# Antibody Fv variants against a plasmid stabilization system protein

The target is a plasmid stabilization system protein from the Bacteroidota/Chlorobiota group.

Target sequence: MRKIILSKRASKRLEKLLEYLEFEWSFKVKNDFIKQLDKSLKRIQKYPESCEQTRFVKGLHMLVVTKQTSLFYQFDSETITIVTLFDNRMNPDTLKKETA

Starting Fv, with heavy chain (HC) and light chain (LC) each numbered sequentially: VH: QVQLVQSGAEVKKPGASVKVSCKAFGYTFSSYFIHWVRQAPGQGLEWVGWILTVLGITNYAQKFQGRVTMTRDTSISTAYMELSRLRSDDTAVYYCARRLRPSSGFGIWGQGTMVTVSS VL: DIQMTQSPSSVSASVGDRVTIACRASESVGSDLNWYQQRPGKAPQLLIYAASNLESGVPSRFSGSGSGTDFTLTINSLQPEDFATYYCQQDVGTTSTFGGGTKLEIK

Predicted complex (target, then binder):
Amino acid sequence: MRKIILSKRASKRLEKLLEYLEFEWSFKVKNDFIKQLDKSLKRIQKYPESCEQTRFVKGLHMLVVTKQTSLFYQFDSETITIVTLFDNRMNPDTLKKETA
Amino acid sequence: QVQLVQSGAEVKKPGASVKVSCKAFGYTFSSYFIHWVRQAPGQGLEWVGWILTVLGITNYAQKFQGRVTMTRDTSISTAYMELSRLRSDDTAVYYCARRLRPSSGFGIWGQGTMVTVSS
Amino acid sequence: DIQMTQSPSSVSASVGDRVTIACRASESVGSDLNWYQQRPGKAPQLLIYAASNLESGVPSRFSGSGSGTDFTLTINSLQPEDFATYYCQQDVGTTSTFGGGTKLEIK
């Protein structure tokens, strides 16, 4: 299986999202997200070409984790690189920075 | 008080393995990455890798690929770094560290664990 | 991996001096550059993050500047507690690397 690599943007974004879900929502919401994230990452490790490519960047795929959260990734024969993620529950100013 | 507390000093022979622990206090362990950084005596800082504690996903510096294994036990809020096939140039203080905030640098450091590899 | 080169490797200075330490990256790191202070026998302490942001509790005599490949840490009016080793760190991409360090010694 391909190794999962998180970009700096993705890793910082994920930490912020986990912190946000726990404190602004609940442990249950955070844990449900984690279960879906784990399931989704395992799926693209087996089938990295299965998710839709984005229209705006060649080779960039979108993985829908939940109704609120999507990951954007690229891959090669050895790795899957999570380039960024977005969650529609988070502060708009944070989302604005992440899209730059 | 956010704090990382590491296991005690280790003395090992070449060819052995060492496993250093890093216990977290004062925050939700599963919400943060743990980074590992080492420093040989009289030398600079060297990043070893990170672990995403909630899922156990890891990323290692190329130099350590194949010799380092990072794990965690979320039930006791503890991260581990194991380095195998030790050699004398693995003698160093090993630190665990975490970002204070997602967009900051490493603002929280463990006290360090001295690992000495000698015949 | 992105290589980080610090200069000078050591500097001798007196209390009250202005000291400048340089850090160069082998490729652009944007503003994802941090600075640390390490006193003998202690863990590193974060001084500056994202090139120029002063960490809470760090004295205002410390400042960081630069972007891309060239970065500078400046200490205005050096104090006795500032004699330590300073490290830059690139914090971009999937890995991280530190500079080789700059040892600041009392003259």

All structures and binding effects described here are computed, not measured.

## Central loops and the target's N-terminal segment

Round 1 makes the swap HC R99Q, replacing an arginine that lies near the like charge of target Lys12. With this swap, the complex is predicted to form far less readily. The variant cannot be placed reliably on the target. Arginine may contribute more through its reach and charge, perhaps toward target Glu15, than it costs in repulsion.

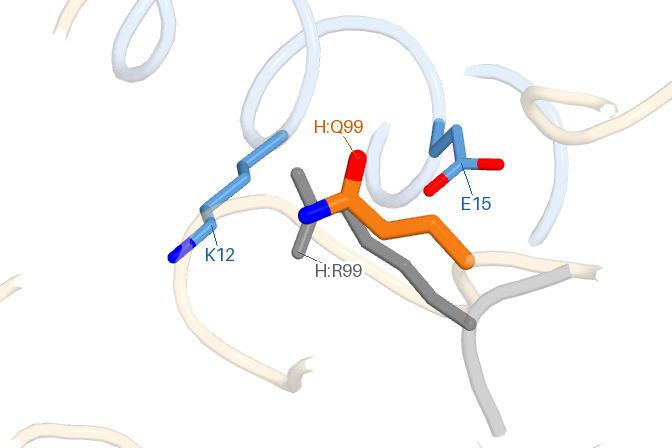
HC R99Q overlaid on the earlier pose near target Lys12 and Glu15, with the old side chain gray, the new one orange and target residues blue. Throughout, dashed lines are the polar contacts of just the one model drawn; a bond that most other predictions lack is treated as absent in the text.

Round 2 pairs HC I57V with LC G93I. HC Ile57 rests against target Ile4, and LC Gly93 shares a backbone hydrogen bond with target Lys8. The variant shows poorer predicted binding, and its pose is uncertain. Valine may be too short, or isoleucine may crowd a close backbone approach, but the two effects cannot be separated.

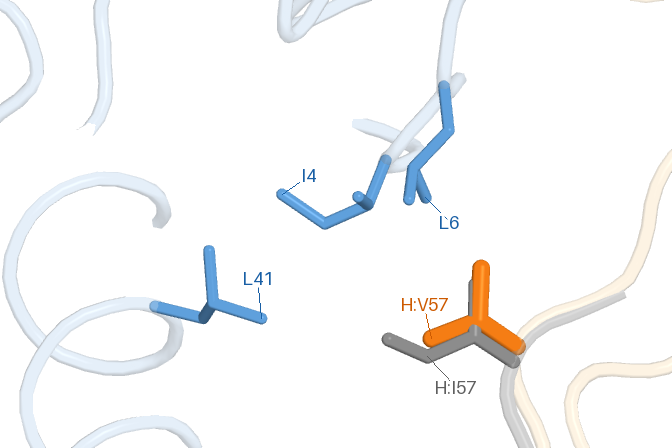
HC I57V beside target Ile4, Leu6 and Leu41.

Round 3 introduces LC T94W, where threonine lies against target Ile5 and Ser7. With the swap applied, binding is expected to be greatly reduced. No dependable pose emerges, but an indole ring is plausibly too large for a site so close to the target's strand.

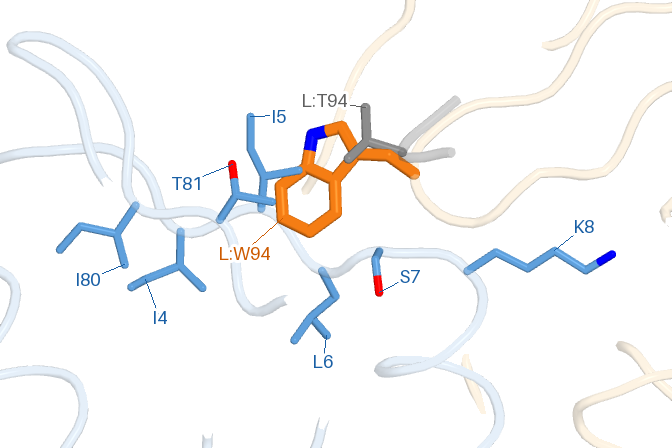
LC T94W overlaid on the earlier pose, with target Ile4 through Lys8, Ile80 and Thr81.

## CDR-H1 and the target's helices

Round 4 combines HC S31G and HC L52I. The serine hydrogen-bonds to target Glu22 and Lys30, while the leucine contacts target Leu14. If the binder takes both swaps, the modelled complex forms much less readily. Its contacts are unresolved. Loss of the hydroxyl, a poor fit of the β-branched isoleucine, or both could be responsible.

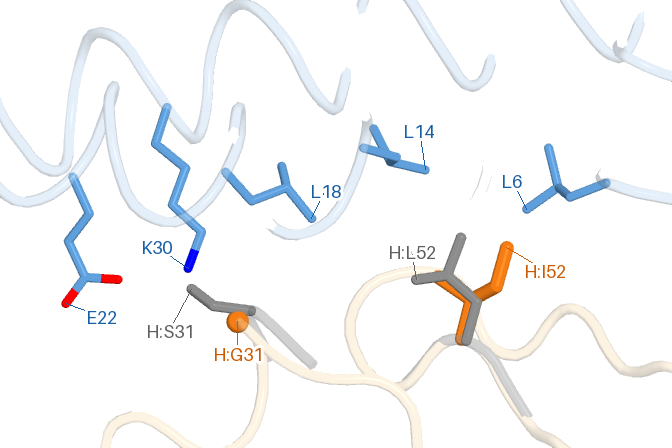
HC S31G and L52I overlaid on the earlier pose, with target Leu14, Glu22 and Lys30.

Round 5 changes the same hydrogen-bonding serine alone, through HC S31M. This variant shows weaker computed binding. Methionine lies against target Glu19 and Lys30, but the serine's hydrogen bonds disappear, as do those from HC Thr28 to target Glu22 and HC Tyr32 to target Glu19. HC Phe33 also leaves target Leu6. Nonpolar bulk seems a poor substitute for this polar network.

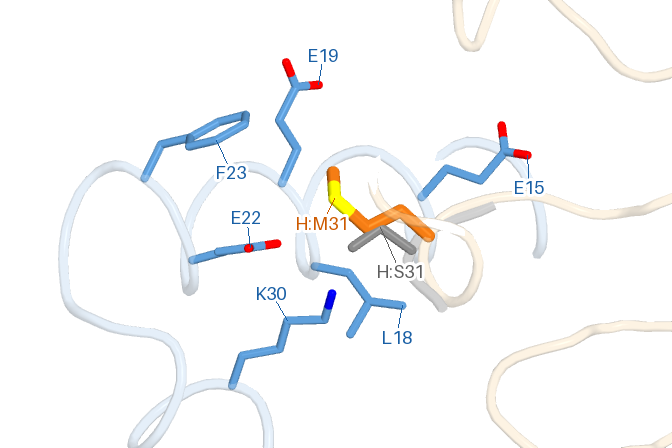
HC S31M among target Glu19, Glu22 and Lys30.

Round 6 applies HC T28Y and HC S31R to two residues that hydrogen-bond to target Glu22, the serine also reaching target Lys30. With both in place, predicted binding is sharply reduced. The pose is too uncertain to read, though two large side chains may not fit where small hydroxyl groups did.

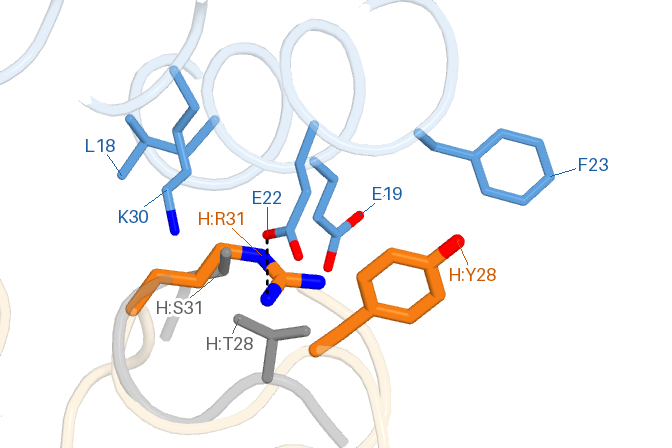
HC S31R and T28Y near target Glu19, Glu22, Phe23 and Lys30.

Round 7 adds two acids, HC T28E and LC V92E. The threonine touches and hydrogen-bonds to target Glu22, whereas the valine only grazes target Lys8. The complex is predicted to form about as readily as before, and the starting design remains the current lead. HC Glu28 contacts target Phe27 instead, and LC Glu92 stays peripheral. LC Asp32 gains a salt bridge to target Lys12 while HC Leu52 loses target Leu14, so gains and losses may cancel.

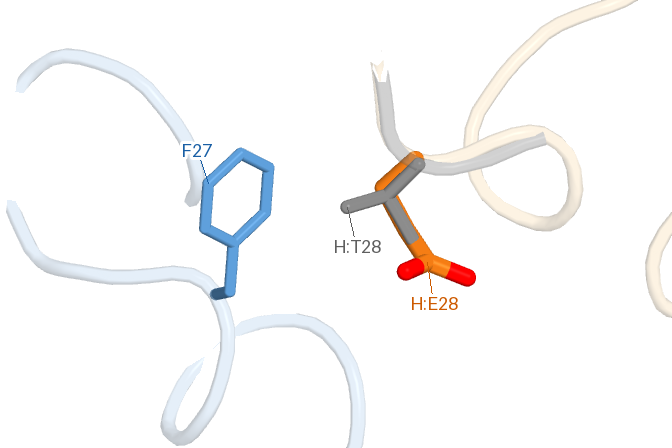
HC T28E beside target Phe27, with the old binder overlaid on the new pose.

## The hydrophobic patch and the region around target Lys8

Round 8 tests HC I57L, at the isoleucine that touches target Ile4. The variant shows better predicted binding and becomes the current lead. Leucine meets the same target residue. Its different branching may fit more comfortably, but the contacts do not explain the gain.

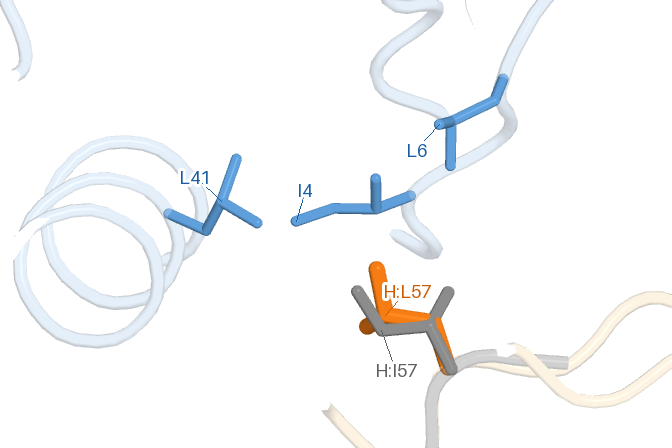
HC I57L beside target Ile4, Leu6 and Leu41.

Round 9 makes LC D32S, replacing an aspartate that lies against target Lys8 and forms a salt bridge with it. With serine there, binding is expected to fall steeply. No reliable pose is available, but the likely cost is the loss of a negative partner for the lysine.

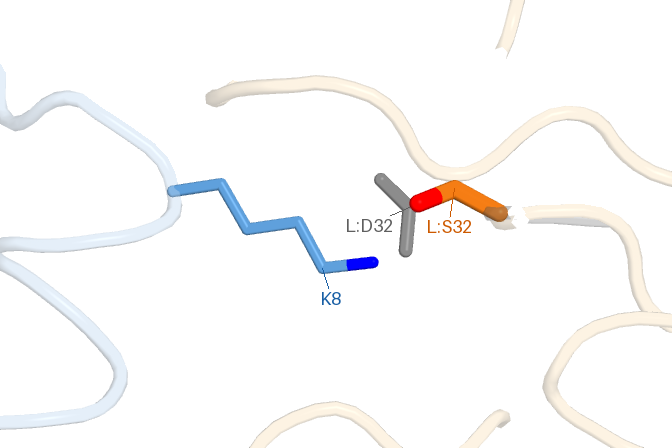
LC D32S overlaid on the earlier pose, next to target Lys8.

Round 10 joins HC S104L with LC T94S. In the current lead, HC Ser104 has no consistent target contact and LC Thr94 touches target Ile5. If the binder undergoes both swaps, the complex is predicted to form far less readily. The leucine finds no steady partner, and LC Ser94 contacts target Ser11. HC Arg99 gains a salt bridge to target Glu15, but HC Phe33 loses its backbone hydrogen bond there. Target Lys8 loses its salt bridge with LC Asp32 and its backbone hydrogen bond with LC Asp91. These losses probably dominate, though neither swap can be singled out.

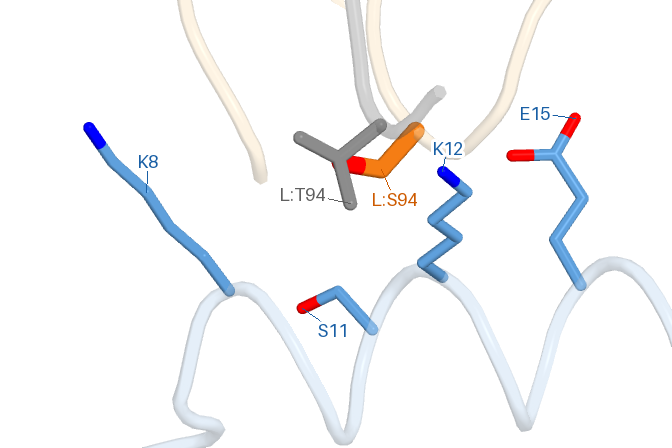
LC T94S with target Lys8, Ser11, Lys12 and Glu15, the old binder overlaid on the new pose.

Round 11 introduces HC L55H, where leucine sits against target Leu37 and Asp38. The variant shows much poorer modelled binding, with no well-defined pose. A polar imidazole is presumably ill suited to a helical surface that accommodates an aliphatic side chain.

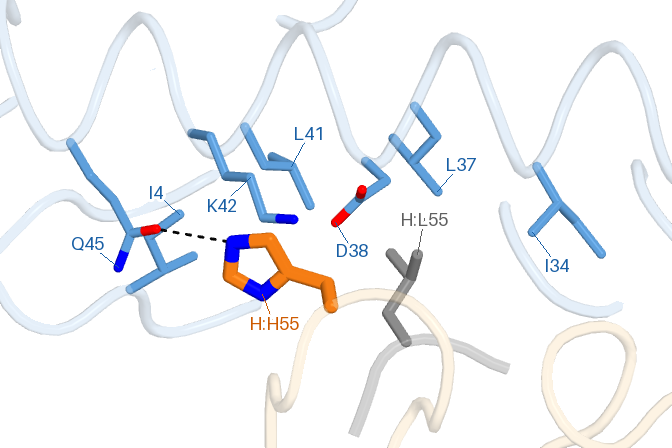
HC L55H near target Ile34, Leu37, Asp38 and Leu41.

## The heavy-chain loops and CDR-L3

Round 12 makes HC S30G, at a serine that hydrogen-bonds to target Lys30. With this swap applied, predicted binding is reduced. Glycine holds no lasting contact and the binder shifts. HC Thr28 moves from target Glu22 to Phe27, and HC Tyr32 loses its hydrogen bond to target Glu19. New contacts from HC Arg99 to target Glu15 and LC Thr94 to target Ser11 apparently fail to compensate, suggesting that the serine helps position CDR-H1.

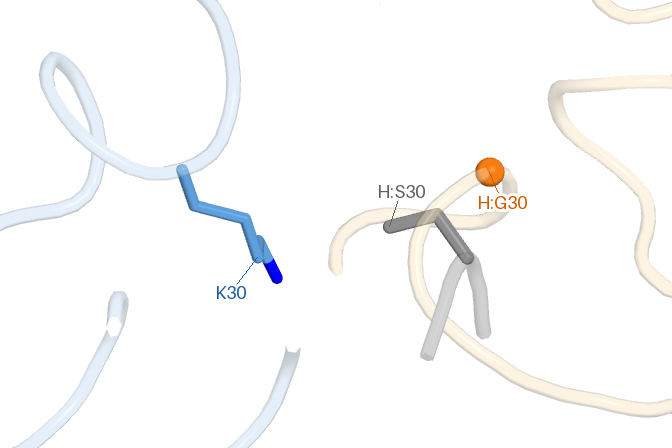
HC S30G next to target Lys30.

Round 13 combines HC P102G with LC V92Q. The proline lies against target Glu15 and Lys16, and the valine makes only glancing contact with target Lys8. With both swaps, the complex is predicted to form far more readily, and they join HC I57L in the current lead. HC Gly102 has no steady contact and LC Gln92 remains marginal. Elsewhere, HC Trp50 and Asn59 now reach target Ile5 and HC Thr58 gains a backbone hydrogen bond to target Lys3, while HC Ser31 loses its bond to target Glu22. Removing the rigid proline may let CDR-H2 settle against the target's strand, but neither swap is tested alone.

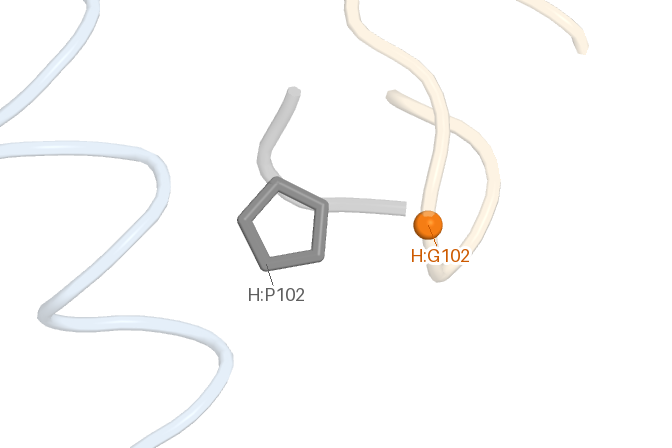
HC P102G, with the old binder overlaid on the new pose and no target residue close enough to draw.

Round 14 pairs HC T28R with HC W50N. The threonine hydrogen-bonds to target Glu22, and the tryptophan contacts target Ile5. The variant shows poorer computed binding. In a shifted pose, HC Arg28 meets target Phe27 and HC Asn50 hydrogen-bonds to target Ser11. CDR-H1 gains some contacts but loses the bonds from HC Ser30 to target Lys30 and HC Phe33 to target Glu15. Either the missing aromatic ring or the rearranged loop could account for the decline.

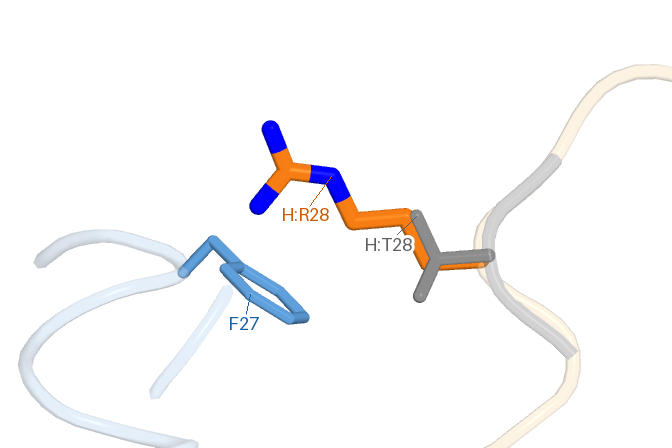
HC T28R beside target Phe27, with the old binder overlaid on the new pose.

## The target's N-terminal strand and neighboring lysines

Round 15 tests HC T58W, at a position with a backbone hydrogen bond to target Lys3. With tryptophan installed, binding is expected to be greatly reduced. The bond persists and the ring adds contact with that lysine, but HC Trp50 loses target Ile5. The added bulk may disturb more valuable packing, although this only partly explains so large a drop.

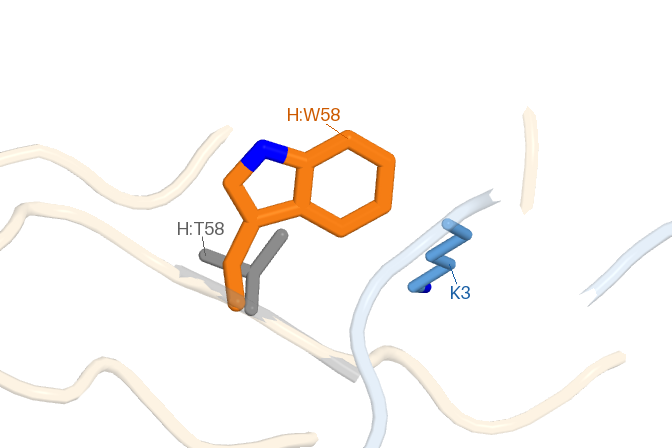
HC T58W next to target Lys3.

Round 16 makes HC S104D, at a serine that now rests against target Lys12. If the binder undergoes this swap, the modelled complex forms more readily, and the variant becomes the current lead. Aspartate keeps that contact and forms salt bridges with target Lys8 and Lys12. LC Asp91 also gains a salt bridge to target Lys8, and HC Trp50 reaches target Leu6. The likely benefit is a negative charge that serves two lysines one helical turn apart.

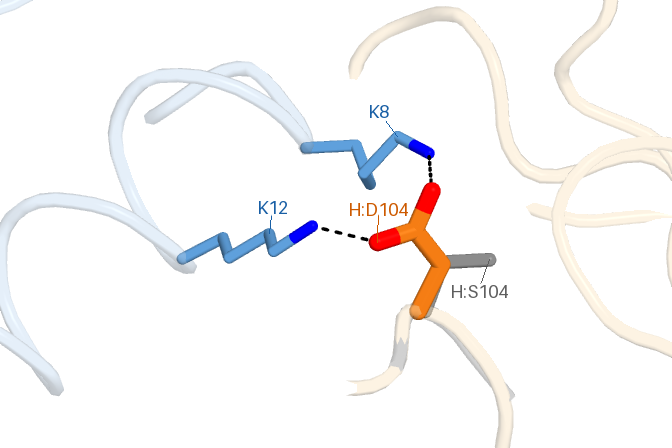
HC S104D with target Lys8 and Lys12.

Round 17 applies HC L57I, restoring isoleucine where leucine touches target Ile4. The variant shows essentially unchanged predicted binding, so the current lead keeps leucine. The contact is preserved. Together with round 8, this suggests that any advantage of leucine is modest or depends on the surrounding sequence.

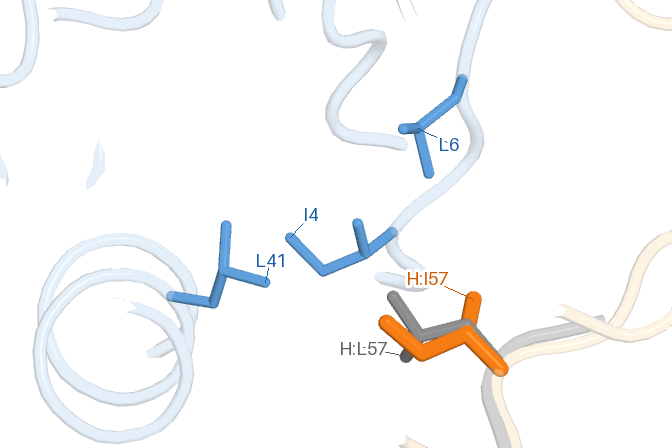
HC L57I beside target Ile4, Leu6 and Leu41.

Round 18 introduces LC T94K, where threonine now contacts target Ile5, Leu6 and Ser7. With this swap applied, computed binding is reduced. Of those partners, lysine retains only Ile5. HC Thr28 loses target Glu22 and HC Trp50 loses target Leu6, despite gains elsewhere that include a backbone hydrogen bond between LC Gln92 and target Lys8. A compact, branched residue seems to fit here better than a long or bulky one.

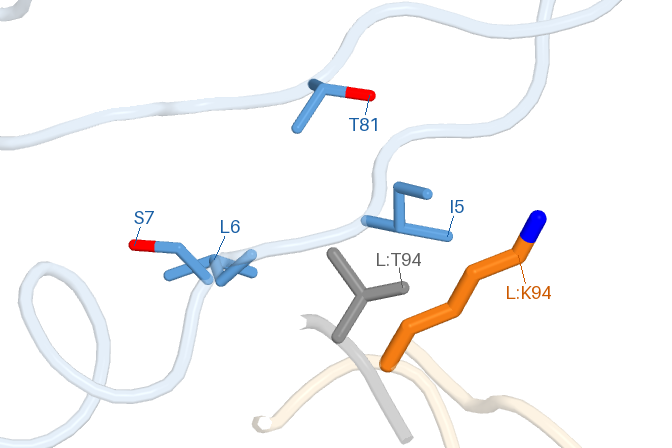
LC T94K near target Ile5, Leu6, Ser7 and Thr81.

## The whole interface

The best design overall comes from round 16 and carries HC I57L, P102G and S104D with LC V92Q. It is predicted to bind far better than the starting design, and its interface is modelled with confidence.

Final sequence: VH: QVQLVQSGAEVKKPGASVKVSCKAFGYTFSSYFIHWVRQAPGQGLEWVGWILTVLGLTNYAQKFQGRVTMTRDTSISTAYMELSRLRSDDTAVYYCARRLRGSDGFGIWGQGTMVTVSS VL: DIQMTQSPSSVSASVGDRVTIACRASESVGSDLNWYQQRPGKAPQLLIYAASNLESGVPSRFSGSGSGTDFTLTINSLQPEDFATYYCQQDQGTTSTFGGGTKLEIK

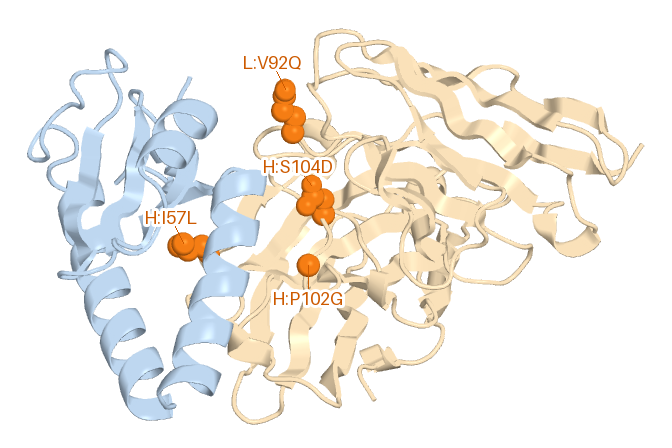
The final complex, with the target pale blue, the binder pale orange and side chains that differ from the start as orange spheres.

The predictions favor a binder that matches the changing charge along the target's first helix. Target Lys8 and Lys12 call for acidic partners, supplied by HC Asp104 and, for Lys8, by LC Asp32 and Asp91, with LC Gly93 adding a backbone hydrogen bond. Target Glu15 and Glu19 pair with HC Arg99 and Arg101, respectively. Beyond them, small hydroxyl side chains at HC 28, 30 and 31 suit target Glu22 and Lys30.

For packing, the models favor keeping aromatic HC Tyr32 and Phe33 against that helix and HC Trp50 against target Ile5 and Leu6. Aliphatic residues at HC 52, 54, 55 and 57 cover target Leu14, Ile34, Leu37 and Ile4, respectively, with leucine or isoleucine acceptable at HC 57. Threonine suits HC 58 and LC 94 along the target's strand. HC Gly102 and LC Gln92 are favored as a pair, apparently through contacts made elsewhere.

The predictions argue against neutralizing HC Arg99 or LC Asp32, removing the hydroxyls at HC 30 and 31, placing histidine at HC 55, or adding large side chains at HC 31, HC 58 or LC 94.